User: What is the target, and where does the binder meet it?

Reply: It is an L,D-TPase catalytic domain-containing protein from Alphaproteobacteria, and the sequence may cover just one domain. The modelled site spans a helical stretch, several strands and nearby loops.

User: Here is the target: MKKIFIFKIFSIFLLNLSFAESNTKYLLINKSNRELKVFLNNGEIKTFSISLGFEPLGKKIKKGDGKTPEGLYYIDKKIKDSSFYLALQISYPNPWDIRRALNLNTHPGGQIMIHGLPNKYYDKNFHNKLNDWTQGCIAVENKEIGFLWKNINVGTPVFIRK

And the starting design, an 87-residue minibinder: MKRGDRILARMEAIDDAVEAFFDSTQTGSAEVVEQRAKLARSHNEKMPSLTAKLLEIANVSEEELDKMVKEEDIAGYRKFWKILAEN

A model of the two together, with the target as the first chain:
Amino acid sequence: MKKIFIFKIFSIFLLNLSFAESNTKYLLINKSNRELKVFLNNGEIKTFSISLGFEPLGKKIKKGDGKTPEGLYYIDKKIKDSSFYLALQISYPNPWDIRRALNLNTHPGGQIMIHGLPNKYYDKNFHNKLNDWTQGCIAVENKEIGFLWKNINVGTPVFIRK
Amino acid sequence: MKRGDRILARMEAIDDAVEAFFDSTQTGSAEVVEQRAKLARSHNEKMPSLTAKLLEIANVSEEELDKMVKEEDIAGYRKFWKILAEN
Repeated sequence: MKKIFIFKIFSIFLLNLSFAESNTKYLLINKSNRELKVFLNNGEIKTFSISLGFEPLGKKIKKGDGKTPEGLYYIDKKIKDSSFYLALQISYPNPWDIRRALNLNTHPGGQIMIHGLPNKYYDKNFHNKLNDWTQGCIAVENKEIGFLWKNINVGTPVFIRK
Repeated sequence: MKRGDRILARMEAIDDAVEAFFDSTQTGSAEVVEQRAKLARSHNEKMPSLTAKLLEIANVSEEELDKMVKEEDIAGYRKFWKILAEN
């Protein structure tokens, strides 16, 4: 899986066993409804509208297919200097994403993010004007990725459903 | 069954169990939401250990795997899978 979980869990201080605490229990992305739900520790649930990859039907199976992954992942990196404002990297590809791609004699892709809007382009209604426009990432409004950034740390589960 | 295949099957079974629980439950109960969170976190704690076993079998470091992903190295992925299939 990702080195951050392996090394931080096993390598530093036994008495400091928690990696960075998260205010979020998990994220649930429902591709068919274009929704991202945030299940906060305090019991509150936030719902954000999302854009998917430009080929939104079916799970991602190879580099360049324009599809958004489906399955259970987690946040494995927080990226502050992003071309899309802020980004949270998910743990794509997982082992069976890799295995599926190799059975098709192709590369599974990578660097799938939850991110904001393009830095060079903004519009009050930008998100509503662009249906599924990414290369496979999950796009939200800049205010919404800002919220996620504040409330999510590495290790937070992300479940992406069709 | 080869050692690599057993580890992959175990990872798949764990992931399938989590997905089945999410699919069979609704978010109307705080108890269900907490159970989903616990199960997903338990899954995330188990997967790094199983991934480390796969890397050990293939004699591939985490840095090498991360580089394969970032640089889209199909040849590296094939070599990795070939070693797993042979062990």

How are its mutants judged?

Reply: Every structure and every effect on binding here comes from computation, not experiment. Each mutant carries one or more swaps in the binder and is compared with the reference, the best design so far. The starting design, whose placement on the target is uncertain, is the first reference.

User: What does Asn44→Phe do in helix 2?

Reply: It ranks lower. A small polar amide becomes a bulky aromatic ring, but neither version has a reliable pose, so contacts cannot explain the drop.

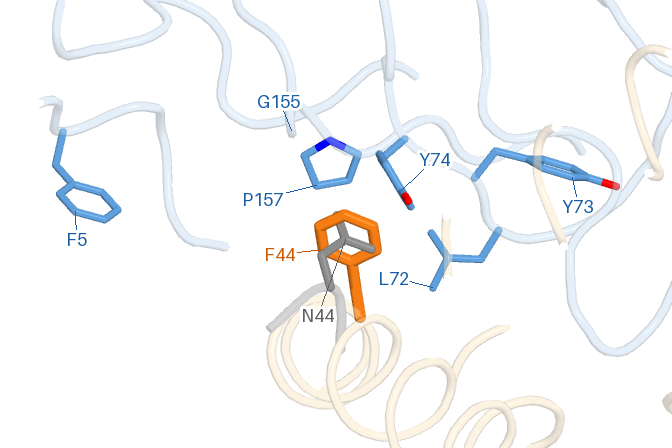
Asn44→Phe, with the old side chain gray, the new one orange, and target residues including Leu72, Tyr73 and Tyr74 blue. These views use one predicted model apiece and draw its polar contacts as dashes; the text goes by what most predictions agree on, which may be fewer bonds.

User: And Asn44→Leu?

Reply: This also comes out behind in the prediction, with the pose still unsettled. Since both hydrophobic replacements lose, the position may prefer something small or polar. Asn44 stays.

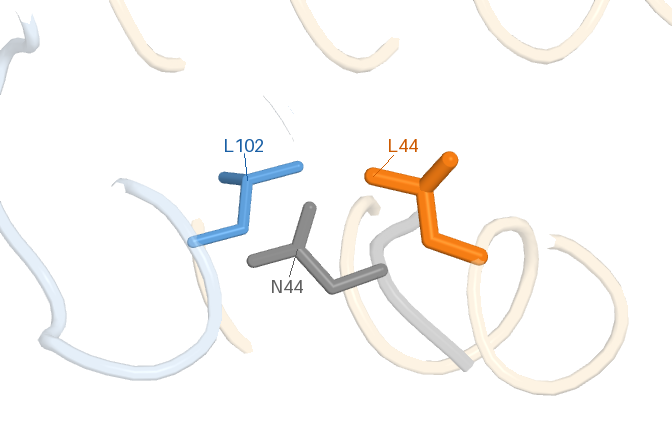
Asn44→Leu near target Leu102, with the old binder overlaid on the new pose.

User: What about Met68→Leu in helix 3?

Reply: The predicted effect is negative. Leucine is still hydrophobic, though branched and less flexible, and the docking is too uncertain to show why that matters.

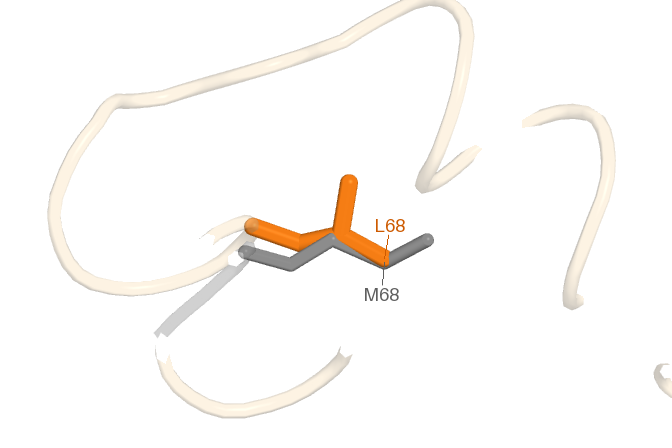
Met68→Leu, with the old binder overlaid on the new pose and no target residue near enough to draw.

User: How does Glu62→Phe fare in the same helix?

Reply: It ranks below the reference. An acid gives way to an oily ring, but without a dependable pose I cannot tie the loss to any contact.

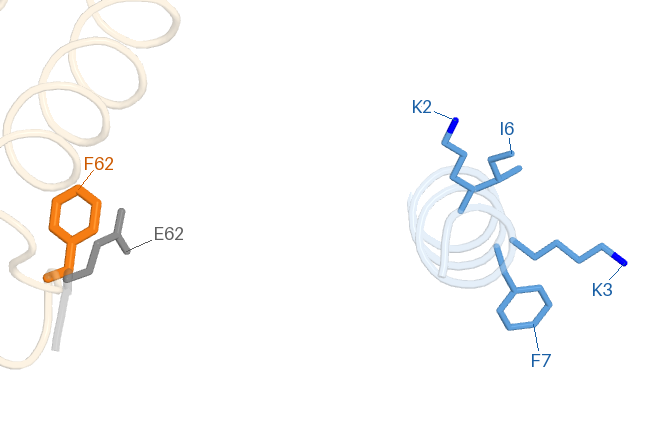
Glu62→Phe with target Lys2, Lys3, Ile6 and Phe7.

User: And Lys70→Thr, also in helix 3?

Reply: That mutant falls behind in the prediction. Its placement is unresolved too. Threonine generally suits helices less well than lysine, which is one possible cause.

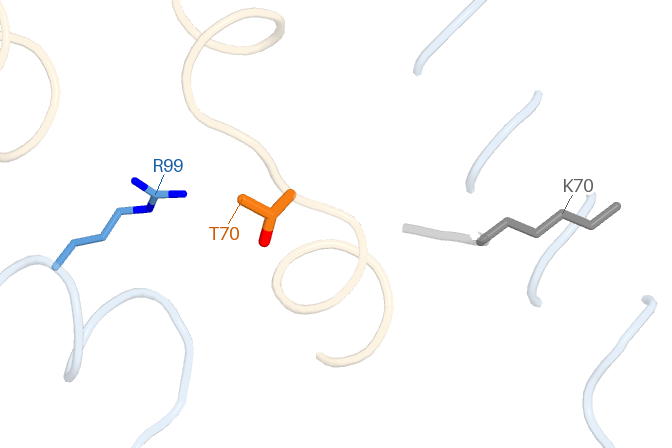
Lys70→Thr near target Arg99, with the old binder overlaid on the new pose.

User: What happens with Arg36→Lys/Arg41→Glu in helix 2?

Reply: The pair ranks lower, so the starting design remains the reference. One swap keeps a positive charge and the other reverses one. Their effects cannot be separated, and there is no trustworthy pose to interpret.

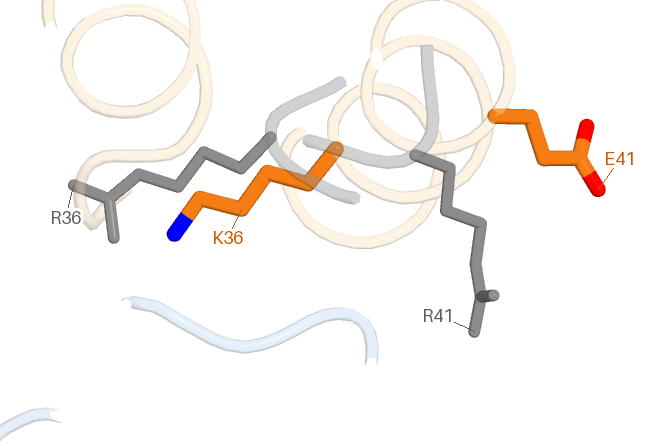
Arg36→Lys/Arg41→Glu, with the old binder overlaid on the new pose and no target residue within drawing range.

User: What about Pro48→Asp in helix 2?

Reply: It ranks far higher and becomes the reference. The binder now has a credible pose, in which Asp48 lies against target Tyr74 and hydrogen-bonds to it. Proline lacks the backbone hydrogen that a helix uses for its own bonding, so the gain may come from a more regular helix, from the new polar contact, or from both.

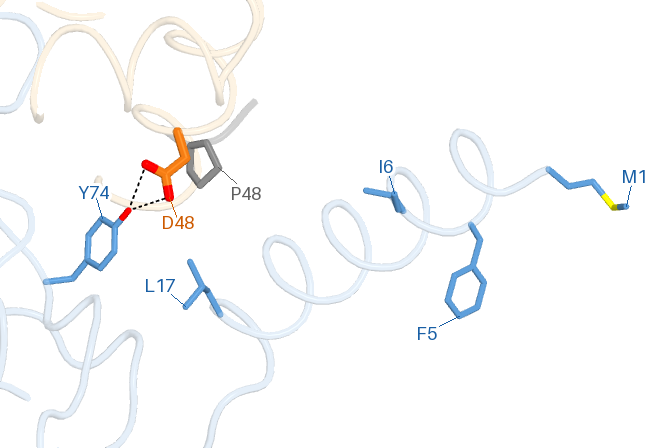
Pro48→Asp with target residues including Phe5, Leu17 and Tyr74.

User: On that background, how does Asp15→Gln/Trp81→Phe do?

Reply: It comes out far ahead in the prediction, and both swaps carry forward. In helix 1, Asp15 only grazes target Trp96, whereas Gln15 rests against it and hydrogen-bonds to the backbone of target Leu72. In helix 4, Trp81 contacts target Ile98, Arg99 and Leu102, and the smaller Phe81 keeps the two hydrophobic partners.

The pose also moves. Binder Glu19 gains contact with target Gly71 and Leu72, including a hydrogen bond to the latter's backbone. Binder Met11 and Ala40 leave target Pro95 and Leu72 respectively, and binder Asp48 loses its hydrogen bond. Glutamine's longer reach and phenylalanine's compact ring could each help, but neither is tested alone.

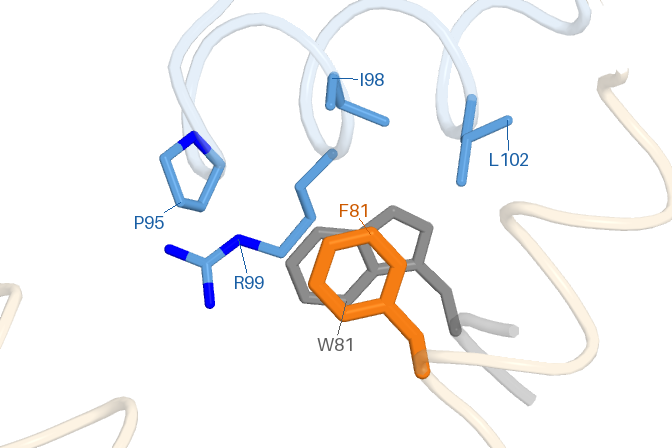
Trp81→Phe with target Pro95, Ile98, Arg99 and Leu102.

User: What does Glu34→Ser do in helix 2?

Reply: Its predicted effect is negative. Glu34 sits against target Lys25 and forms a salt bridge with it, while Ser34 makes no lasting contact and the binder shifts. A short, neutral side chain probably cannot replace that charge pairing.

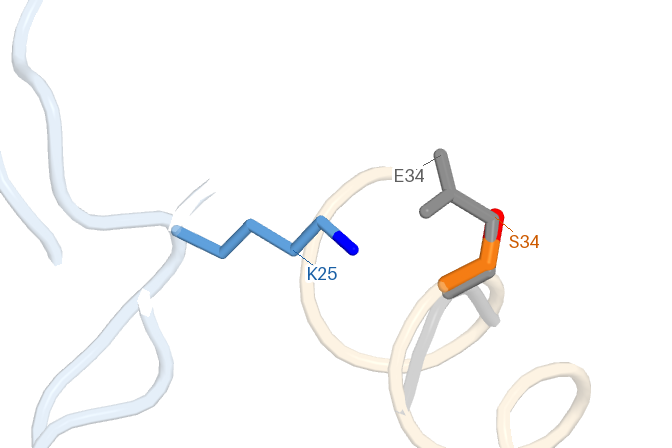
Glu34→Ser with target Lys25.

User: And Gly28→Glu, in a loop?

Reply: It ranks about level, so the reference keeps Gly28. The glycine has no stable partner, whereas Glu28 forms a salt bridge with target Lys37 and touches target Phe39. Meanwhile binder Thr27 loses its own contact with Phe39, so the changes may cancel. An added salt bridge need not improve a design.

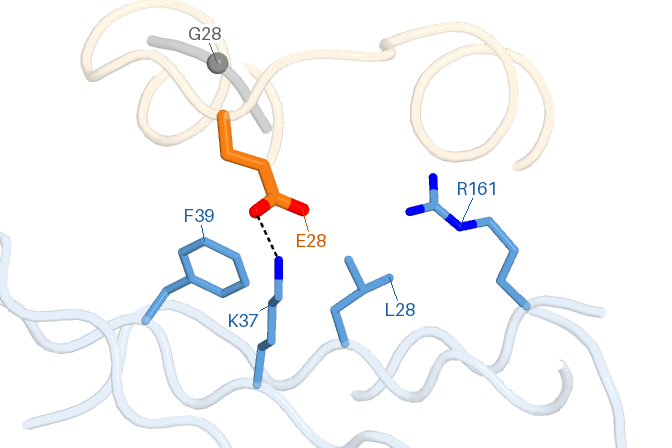
Gly28→Glu with target Leu28, Lys37, Phe39 and Arg161.

User: How about Glu34→Lys/Ile74→Val?

Reply: This mutant ranks far lower. Lys34 loses the salt bridge to target Lys25 and finds no steady replacement. In helix 4, Ile74 touches target Leu102 and His107, but the shorter Val74 reaches only His107. Binder Glu19 also lets go of target Gly71 and Leu72, although binder Leu8, Met11 and Arg41 gain contacts with target Arg99, Pro95 and Pro157 respectively.

Taken with the serine mutant, this suggests that position 34 wants an acid, though the valine may share responsibility.

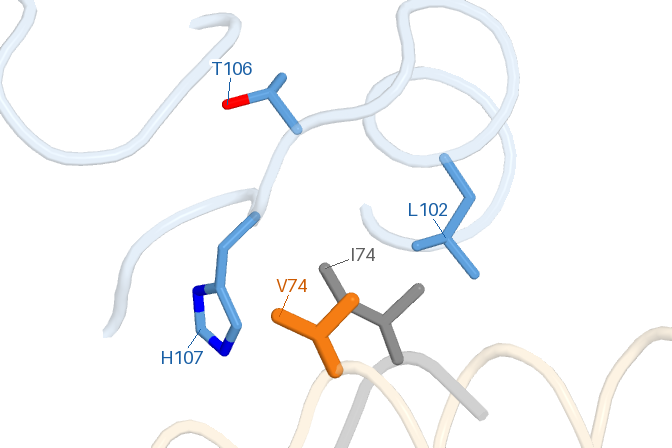
Ile74→Val with target Leu102, Thr106 and His107.

User: What comes of Glu19→Gly/Glu72→Met?

Reply: The prediction puts it behind. Glu19 in helix 1 contacts target Gly71, Leu72 and Phe159 and hydrogen-bonds to the Leu72 backbone, while Gly19 merely brushes Phe159. Glu72, in a binder loop, touches target His107 and forms a salt bridge with target Lys63. Met72 keeps His107 but trades Lys63 for target Pro93 and Pro108.

Elsewhere, binder Gln15 loses its hydrogen bond and binder Tyr77 leaves target Leu102, while binder Phe81 picks up target Arg99. The lost polar contacts or glycine's tendency to loosen helices could account for the drop, and neither swap can be singled out.

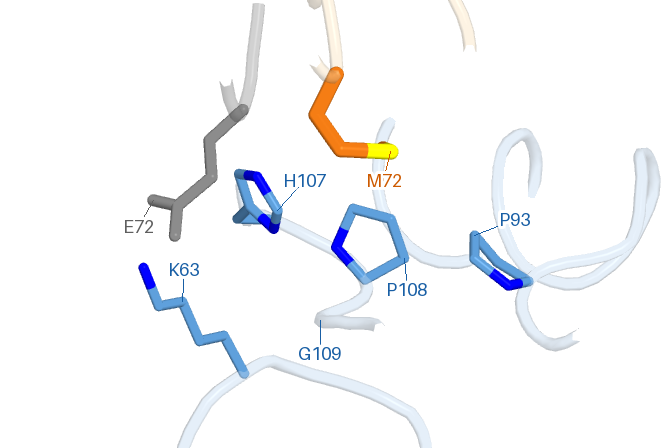
Glu72→Met with target residues including Lys63, Pro93, His107 and Pro108.

User: What about Tyr77→Leu in helix 4?

Reply: The predicted effect is positive, making this the new reference. Tyr77 contacts target Ile98, Leu102, His107 and Pro108, and Leu77 keeps just the first two. As the pose adjusts, binder Asp5 takes over from binder Glu12 in a salt bridge with target Arg99, and binder Leu8 settles against target Pro95 and Arg99. Binder Gln15 and Glu19 lose touch with target Trp96 and Gly71 respectively.

Leucine may fit this aliphatic patch more neatly than a large ring with a polar tip, letting helix 1 reseat itself.

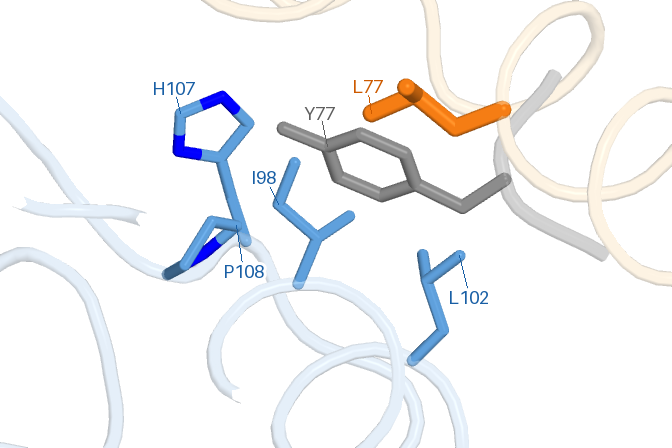
Tyr77→Leu with target Ile98, Leu102, His107 and Pro108.

User: And Leu55→Tyr/Ile74→Thr?

Reply: It ranks lower. Position 55 in helix 2 has no persistent target contact with either side chain, and Thr74 touches target Leu102 and His107 as Ile74 does, so the local contacts explain little. Farther away, binder Asp5 loses its salt bridge, and binder Leu8 and Gln15 part from target Pro95 and Gly71 respectively. Polar threonine may suit Leu102 less well, or tyrosine may disturb the binder's own packing.

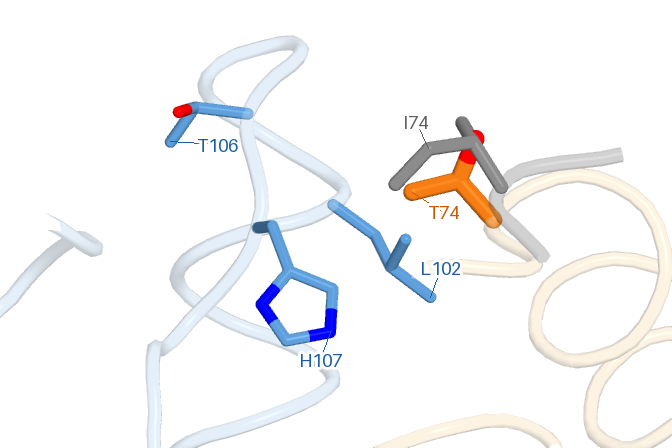
Ile74→Thr with target Leu102, Thr106 and His107.

User: What does Asp48→Glu do?

Reply: The prediction is essentially unchanged, and Asp48 stays. In the current reference it again hydrogen-bonds to target Tyr74 while resting against it, and Glu48 does the same. This helix 2 position appears to tolerate either length of acid.

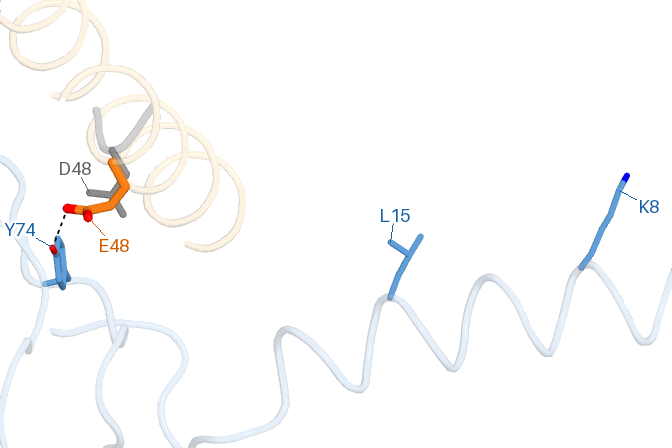
Asp48→Glu with target Lys8, Leu15 and Tyr74.

User: Which design is best overall?

Reply: The one carrying Asp15→Gln/Pro48→Asp/Tyr77→Leu/Trp81→Phe, which ranks far higher than the start and has a confidently predicted interface. Its sequence is: MKRGDRILARMEAIQDAVEAFFDSTQTGSAEVVEQRAKLARSHNEKMDSLTAKLLEIANVSEEELDKMVKEEDIAGLRKFFKILAEN

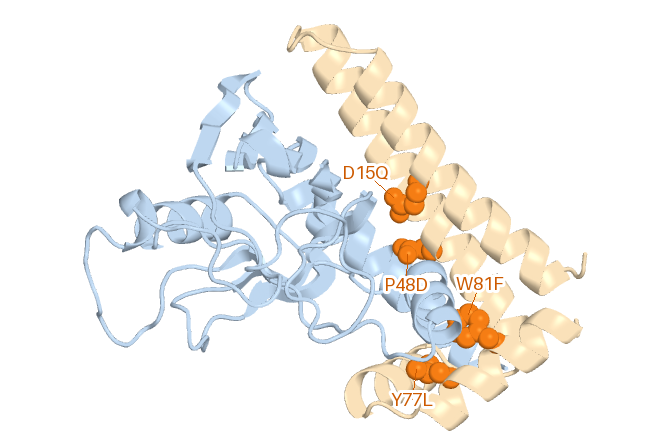
The whole final complex, with the target pale blue, the binder pale orange, and side chains that differ from the start as orange spheres.

User: So what does this target want from a binder?

Reply: The predictions favor hydrophobic cover for the target helix bearing Pro95, Trp96, Ile98 and Leu102, supplied by binder Leu8, Met11, Ile74, Leu77 and Phe81. Bigger is not always better: leucine outranks tyrosine at 77, and phenylalanine at 81 belongs to a favored pair of swaps. On the target strands, binder Val18 and Phe22 meet target Phe159, although no mutant tests them.

They also favor polar side chains that reach specific partners: binder Gln15 to the backbone of target Leu72, binder Asn44 to that of target Tyr73, and either acid at 48 to target Tyr74. Around these, binder Asp5, Glu34 and Glu72 pair with target Arg99, Lys25 and Lys63 respectively, and binder Glu19 and Asp23 with target Arg161.

In the binder, the predictions argue against proline at 48 and losing the acid at 34, and against large hydrophobic residues at 44, though those are judged without a reliable pose. More tentatively, because the evidence comes from paired swaps, they disfavor a smaller or more polar residue at 74 and removing the acids at 19 and 72.